The starting design is a nanobody that lies across the strands of its target, a DUF4783 domain-containing protein from a Flavobacteriales bacterium. Every structure and every effect on binding described here is computed, not measured.

Target sequence: MKLTITIFLLSISAFFFNPFPENDIFSNAFKTGNAKEISKYFGNSVDLNIPGSEGVYSKAQAEQILKDFFTKNTTKSYSSLHNGTSKDSHYAIGSLITAKGTFRTYVLYKKEGANITIQELRLEQE

Starting nanobody: QVQLVESGGGLVQVGGSLRLSCVVSGSVDDIMLMGWYRQAPGKRREMVADILEDGKTDYAGSVKGRFTISRDNAKKTSYLQMNNVKPEDTGVYYCRLAYDGAYWGQGTQVTVSS

Predicted starting complex, target first:
Amino acid sequence: MKLTITIFLLSISAFFFNPFPENDIFSNAFKTGNAKEISKYFGNSVDLNIPGSEGVYSKAQAEQILKDFFTKNTTKSYSSLHNGTSKDSHYAIGSLITAKGTFRTYVLYKKEGANITIQELRLEQE
Amino acid sequence: QVQLVESGGGLVQVGGSLRLSCVVSGSVDDIMLMGWYRQAPGKRREMVADILEDGKTDYAGSVKGRFTISRDNAKKTSYLQMNNVKPEDTGVYYCRLAYDGAYWGQGTQVTVSS
Repeated sequence: MKLTITIFLLSISAFFFNPFPENDIFSNAFKTGNAKEISKYFGNSVDLNIPGSEGVYSKAQAEQILKDFFTKNTTKSYSSLHNGTSKDSHYAIGSLITAKGTFRTYVLYKKEGANITIQELRLEQE
Repeated sequence: QVQLVESGGGLVQVGGSLRLSCVVSGSVDDIMLMGWYRQAPGKRREMVADILEDGKTDYAGSVKGRFTISRDNAKKTSYLQMNNVKPEDTGVYYCRLAYDGAYWGQGTQVTVSS
């Protein structure tokens, strides 16, 4: 029957689709409120704009600020809205829904081969 | 190299209108995001509006319905049309650019008076 071939082809199609858009690197961390996972991509300093904290911070300071944010704003969901690229620079925009409100996320990062470095992270309340 | 020049700031009466412009100069192509931020005295810098390379826009809730961002990619220019301005719109307005990094203008003062 024709139905058997269709089911087999769908299984093969799922096997060949394994996209890794740049936003996926941050999406799981945002969805789970995992500041440590995001901070793996911080350079020695990062431009951070999170409610109550704006400026250039060390990696350790930025991780703590982001951790405090997720503690105060329990994540409910995250969705990617846009990705842009210019040369080795990338810009990822998403929507982070938390128990205390919705934030638009902005991540400016460089990708050089497998090396990803966040230059700027912004959380703007909508 | 890359420079952002804001213009159009000044004094405006409550309920009035003002149009800000930001011209990008230098060897620049494929600008990912152009935007406007503002900072009132004693307050943190806050997002006002963004416009992406595909024309999609986003606005702060406090300005939605009153402000309109647009961009002219050929002129490397963004515009912020400010309508029905309120006292809380007073501040320094900064042009922002995301390209091969993040860039900021020097700012232009907007003062809303009664």

Residues are numbered sequentially along each chain, not by an antibody scheme. The binder's CDR1 sets Met32 against target residues Gly84 to Ser86 and Ser89 to Tyr91. In CDR2, Leu52 rests on the target's His82 and Ile93, Asp50 hydrogen-bonds to its Tyr106, and Asp58 pairs with its Arg104. In CDR3, Arg96 forms a salt bridge with target Glu120. Framework residues Tyr37 and Trp104 lean on target Arg122.

Each mutant is compared with the parent sequence, the best design so far. Mutations are always in the binder.

## Mutant 1

Q: Do Y99F and D100M reduce predicted binding?

A: No, it holds about level, and the parent sequence stays. Phe99 settles against target Tyr91, Tyr106 and Leu108, which Tyr99 did not reach. But Met100 lacks Asp100's backbone hydrogen bond to target Ser89, and as the pose shifts, CDR1 gives up its bond to target Ser86. Gains and losses appear to cancel.

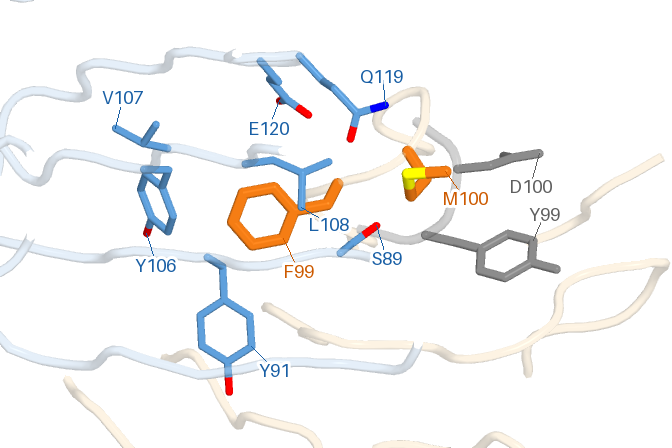
Y99F and D100M near target Tyr91, Tyr106 and Leu108, with old side chains gray, new ones orange and target residues blue. The close-ups each come from a single predicted structure, whose polar contacts are dashed; some don't hold up in repeat predictions, and the text doesn't count them.

## Mutant 2

Q: Are D30W and D100L a help, a hindrance or neither?

A: A predicted hindrance, so both are dropped. The aspartates made backbone hydrogen bonds to target Ser86 and Ser89, respectively. Bulky hydrophobic replacements may suit this polar edge poorly, but the mutant cannot be placed reliably enough to tell.

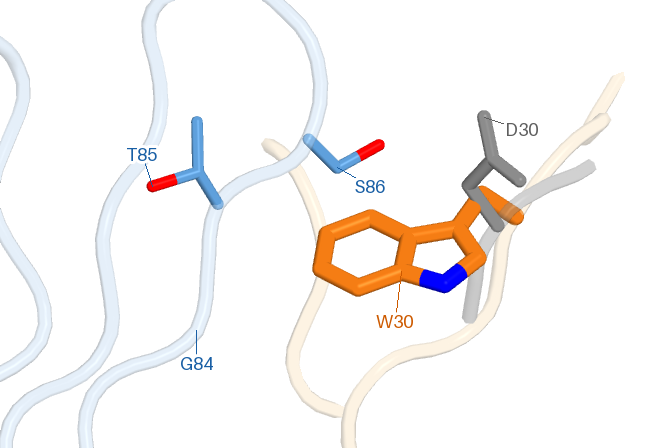
D30W overlaid on the parent's pose beside target Gly84, Thr85 and Ser86.

## Mutant 3

Q: Can D29P and G101L be regarded as beneficial?

A: No, they are predicted to be detrimental and are not kept. Asp29 only grazed target Ser86, and Gly101 target Ser89 and Leu108. Such faint contacts do not explain why the pose becomes uncertain. Adding proline or removing glycine could alter the shape of the loops.

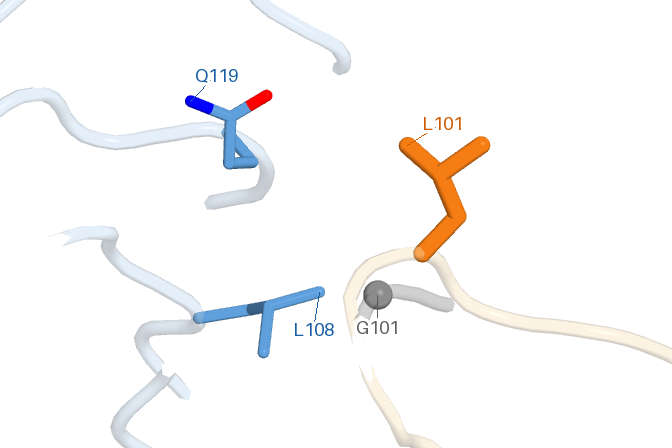
G101L beside target Leu108 and Gln119.

## Mutant 4

Q: Are D50S and D58N expected to increase affinity?

A: No, a large decrease is expected, and the parent sequence stands. Asp50 hydrogen-bonded to target Tyr106, and Asp58 formed a salt bridge with target Arg104. No dependable pose remains. Removing both negative charges near that arginine may be costly, though neither mutation can be blamed individually.

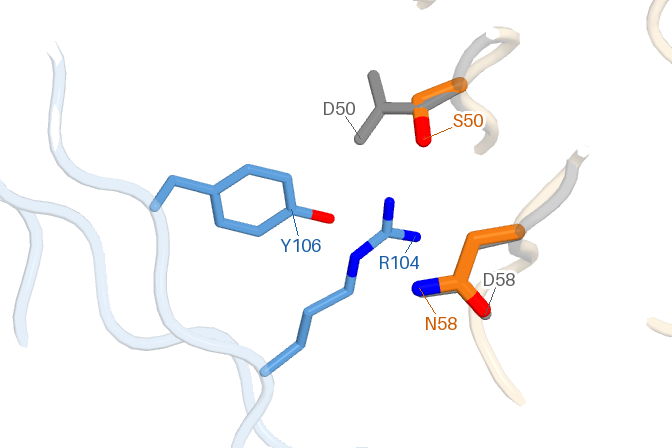
D50S and D58N overlaid on the parent's pose near target Arg104 and Tyr106.

## Mutant 5

Q: What is the predicted effect of D30R and M32F?

A: Strongly negative, so neither is retained. Asp30's backbone bonded to target Ser86, while flexible Met32 fitted along the target from Gly84 to Tyr91. A rigid ring may fit there badly, or the charge reversal may interfere. Without a trustworthy pose, the cause stays open.

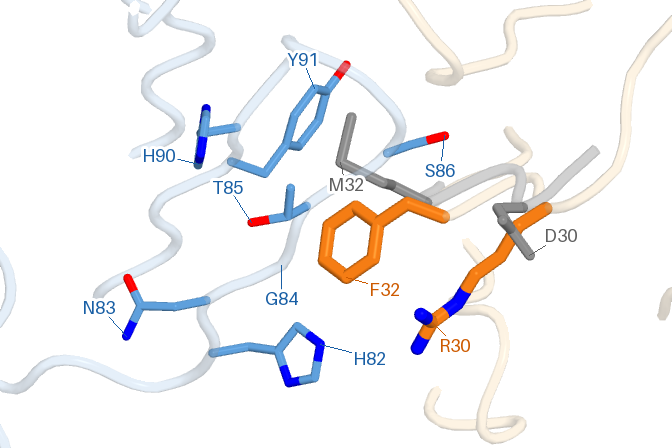
M32F and D30R near target Thr85, Ser86, His90 and Tyr91.

## Mutant 6

Q: With L52F, D54E and R96S, does the binder hold on any differently?

A: Yes, it is predicted to lose hold, and the mutant is set aside. Leu52 lay against target His82 and Ile93, Asp54 skimmed His82, and Arg96 bonded to target Tyr91 and Glu120. The new arrangement is unresolved. Serine cannot replace the salt bridge, but the larger CDR2 side chains could also contribute.

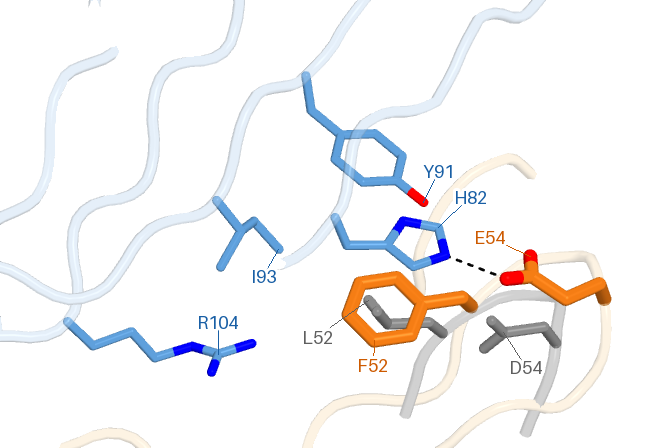
L52F and D54E near target His82, Tyr91 and Ile93.

## Mutant 7

Q: Do L52P and E53Q reduce predicted binding?

A: No, they increase it greatly, and this becomes the parent sequence. Pro52 only brushes target His82 and Tyr91, making less contact than leucine did. Gln53 grazes target Thr85, whereas Glu53 had no steady partner. Binder Asp50 trades its bond to target Tyr106 for a salt bridge with Arg104, which binder Met47 now also meets. These exchanges do not clearly explain so large a gain; proline may steady CDR2 in a useful shape.

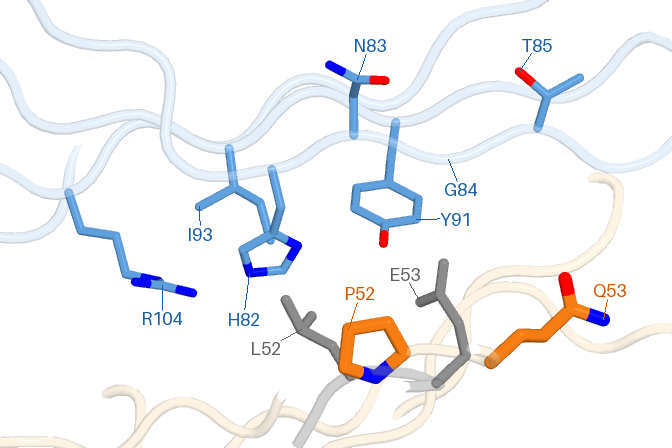
L52P and E53Q near target His82, Thr85 and Tyr91.

## Mutant 8

Q: What is the verdict on Y99F and D100T?

A: A major predicted hindrance, and both are discarded. In this parent, the backbones of Tyr99 and Asp100 bond to target Ser89 and Lys110. Both bonds disappear as Phe99 moves onto target Tyr91, Tyr106 and Leu108. As in mutant 1, the pose shifts and CDR1 loses its bond to target Ser86. Extra hydrophobic contact apparently cannot pay for the rearrangement here.

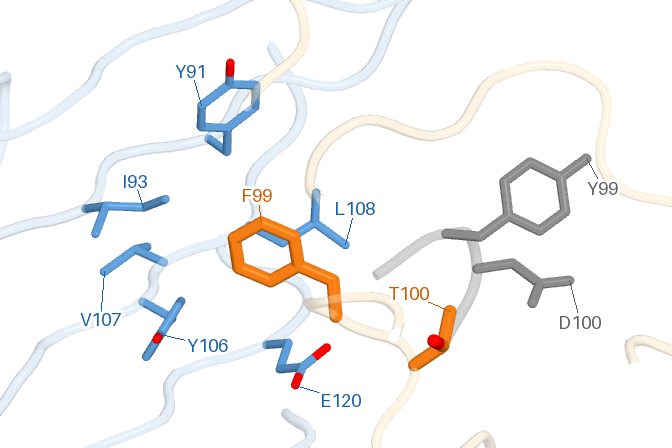
Y99F and D100T near target Tyr91, Tyr106, Leu108 and Glu120, with the old binder overlaid on the new pose.

## Mutant 9

Q: Can D29V and R96V be considered beneficial?

A: No, they are predicted to be highly detrimental, and the parent sequence stays. In it, Asp29 pairs with target Lys87, while Arg96 pairs with target Glu120 and hydrogen-bonds to Tyr106. Valine can do none of this, which plausibly explains why no convincing pose emerges.

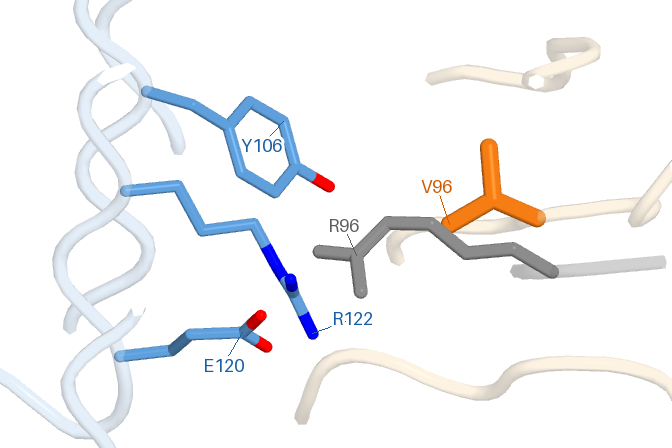
R96V near target Tyr106, Glu120 and Arg122.

## Mutant 10

Q: Are D58L and G101R expected to increase affinity?

A: Yes, an increase is expected, and both are carried forward. Leu58 exchanges the salt bridge to target Arg104 for hydrophobic contact with Ile93. Arg101 merely skims target Leu108, and binder Asp100 loses its bond to Lys110. Leucine is the likelier contributor, though it is not tested alone. The charge at position 58 is evidently dispensable, perhaps because binder Asp50 remains near the arginine.

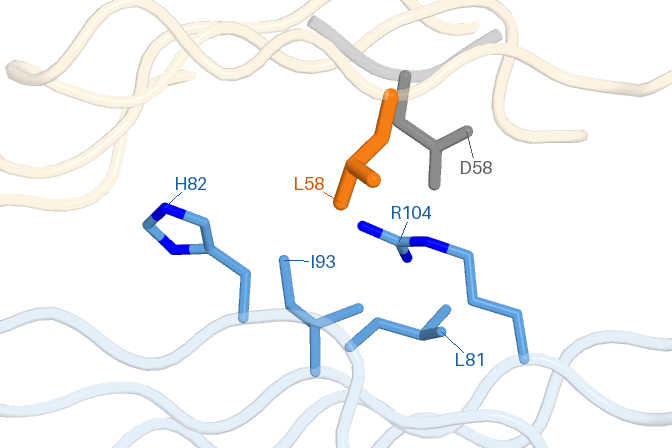
D58L near target His82, Ile93 and Arg104.

## Mutant 11

Q: What is the predicted effect of D30E and L58I?

A: Negative. The parent sequence is unchanged. Glu30 still hydrogen-bonds to target Ser86, though the bond is no longer a backbone one, and Ile58 still meets target Ile93. Such similar contacts leave the decline unexplained.

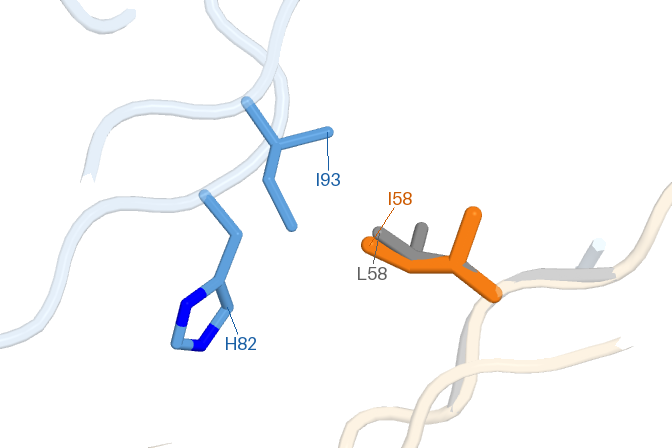
L58I near target His82 and Ile93, with the old binder overlaid on the new pose.

## Mutant 12

Q: With D30G, M32L and A98V swapped in, does the binder's grip change?

A: Not really; it is predicted to be much as before, and the mutant is not adopted. Gly30 keeps the backbone bond to target Ser86, which needs no side chain. Leu32 covers nearly the same patch as methionine, and Val98 reaches target Tyr91 and Leu108 more fully than alanine did. Lost contacts, including binder Asp29's salt bridge with target Lys87, may offset that gain.

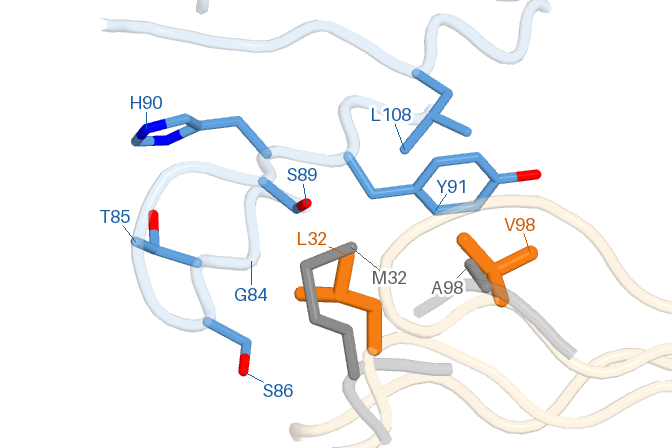
M32L and A98V near target Ser86, His90, Tyr91 and Leu108.

## Mutant 13

Q: Do L33V, K56Q and R101M reduce predicted binding?

A: Yes, they reduce it, and none is kept. The shorter Val33 retains target Tyr91 but exchanges Tyr106 for Ile93. Gln56 loses the contact lysine made with target His82, while Met101, like arginine, only brushes target Leu108. The lost contacts with aromatic rings may account for the decline.

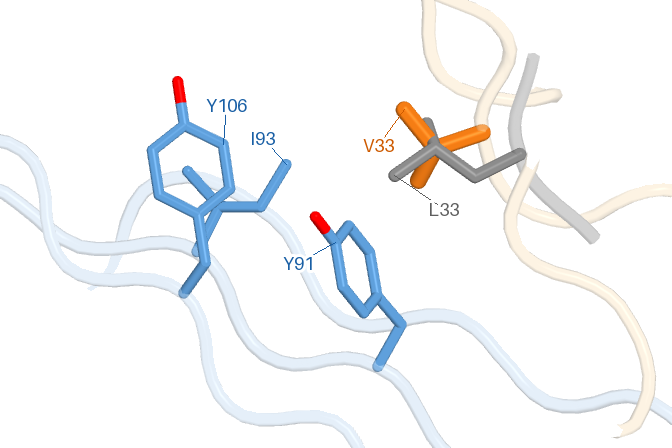
L33V near target Tyr91, Ile93 and Tyr106.

## Mutant 14

Q: Do D29E, D54A and Y99H help, hinder or do neither?

A: They are predicted to hinder, so the parent sequence remains. Glu29 keeps its charge but loses the salt bridge to target Lys87. Ala54 cannot make aspartate's hydrogen bond to target His82, and binder Lys56 leaves that ring too. His99 preserves the backbone bond to target Ser89, so suspicion falls mainly on the other mutations.

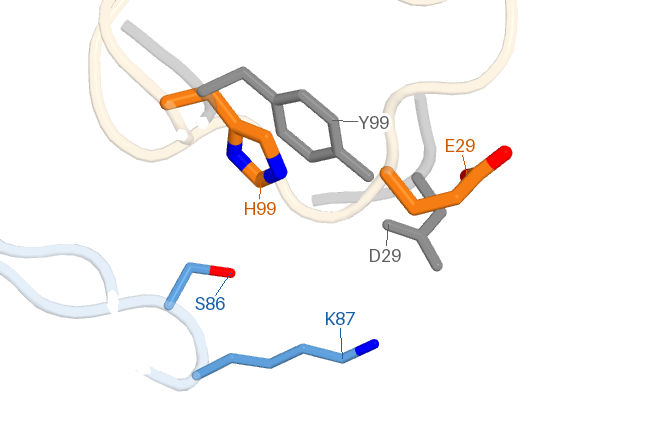
Y99H and D29E near target Ser86 and Lys87.

## Mutant 15

Q: Can D30G, A98V and Y99A be regarded as beneficial?

A: Yes, they are predicted to be beneficial, and this is the new parent sequence. Val98 sits against target Leu108, which alanine only grazed. Gly30 and Ala99 lose the backbone bonds to target Ser86 and Ser89, so the contacts explain little of the gain. Mutant 12 also carried D30G and A98V without improving, which suggests that trimming Tyr99, keeping Met32, or both make the difference.

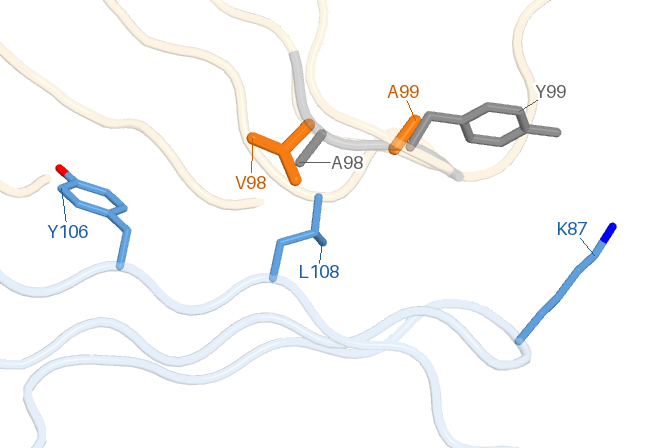
Y99A and A98V near target Lys87, Tyr106 and Leu108.

## Mutant 16

Q: Are L33P and R96Y expected to increase affinity?

A: No, a steep decrease is expected, and both are rejected. Leu33 lay against target Tyr91, and Arg96 paired with target Glu120. The mutant has no reliable pose. Tyrosine removes the positive charge, and proline may distort the end of CDR1.

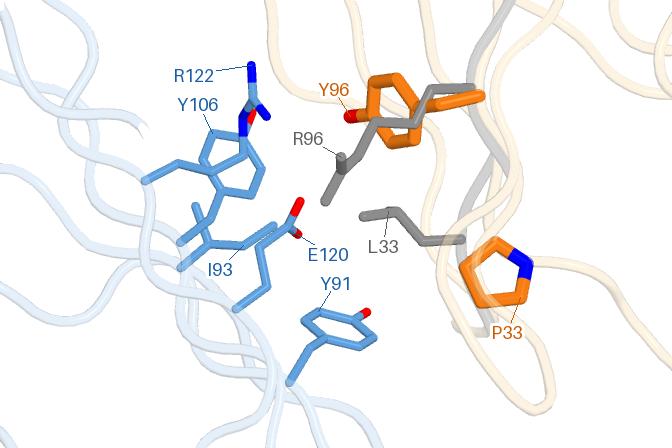
L33P and R96Y overlaid on the parent's pose near target Tyr91, Tyr106 and Glu120.

## The resulting design

Mutant 15 is the best overall, with a confidently modelled interface and far better predicted binding than the start. It carries D30G, L52P, E53Q, D58L, A98V, Y99A and G101R.

Final nanobody: QVQLVESGGGLVQVGGSLRLSCVVSGSVDGIMLMGWYRQAPGKRREMVADIPQDGKTLYAGSVKGRFTISRDNAKKTSYLQMNNVKPEDTGVYYCRLVADRAYWGQGTQVTVSS

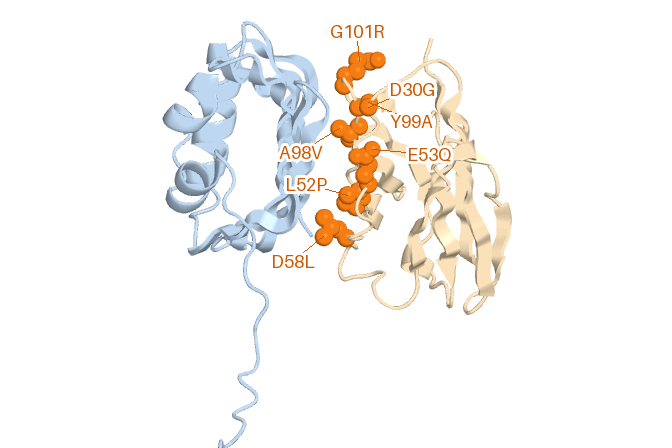
The final complex, with the target pale blue, the binder pale orange and side chains that differ from the start as orange spheres.

## What this target wants

The predictions favor aliphatic side chains against the target's strands: binder Met32 and Leu33 at Tyr91, Leu58 at Ile93, and Val98 at Leu108. Around target His82 they favor compact Pro52, hydrogen-bonding Asp54 and the long side chain of Lys56. Pro52 arrives together with Gln53 in the largest gain.

They also favor keeping binder Arg96 opposite target Glu120, and Asp50 near target Tyr106 and Arg104. Every mutant replacing either fares worse, though always with other mutations present. The framework contributes as well, with Tyr37 at target Glu124, Arg44 at Asn49 and Pro51, Met47 at Arg104, and Trp104 at Arg122.

Small residues suit binder positions 30 and 99 in the best combination. The predictions discourage bulk at position 30, an aromatic ring at 32 and proline at 29 or 33, with the same caution about accompanying mutations. They also discourage adding hydrophobic contact at the cost of the pose: both Phe99 mutants touch more of the target at that position, yet neither is predicted to bind better.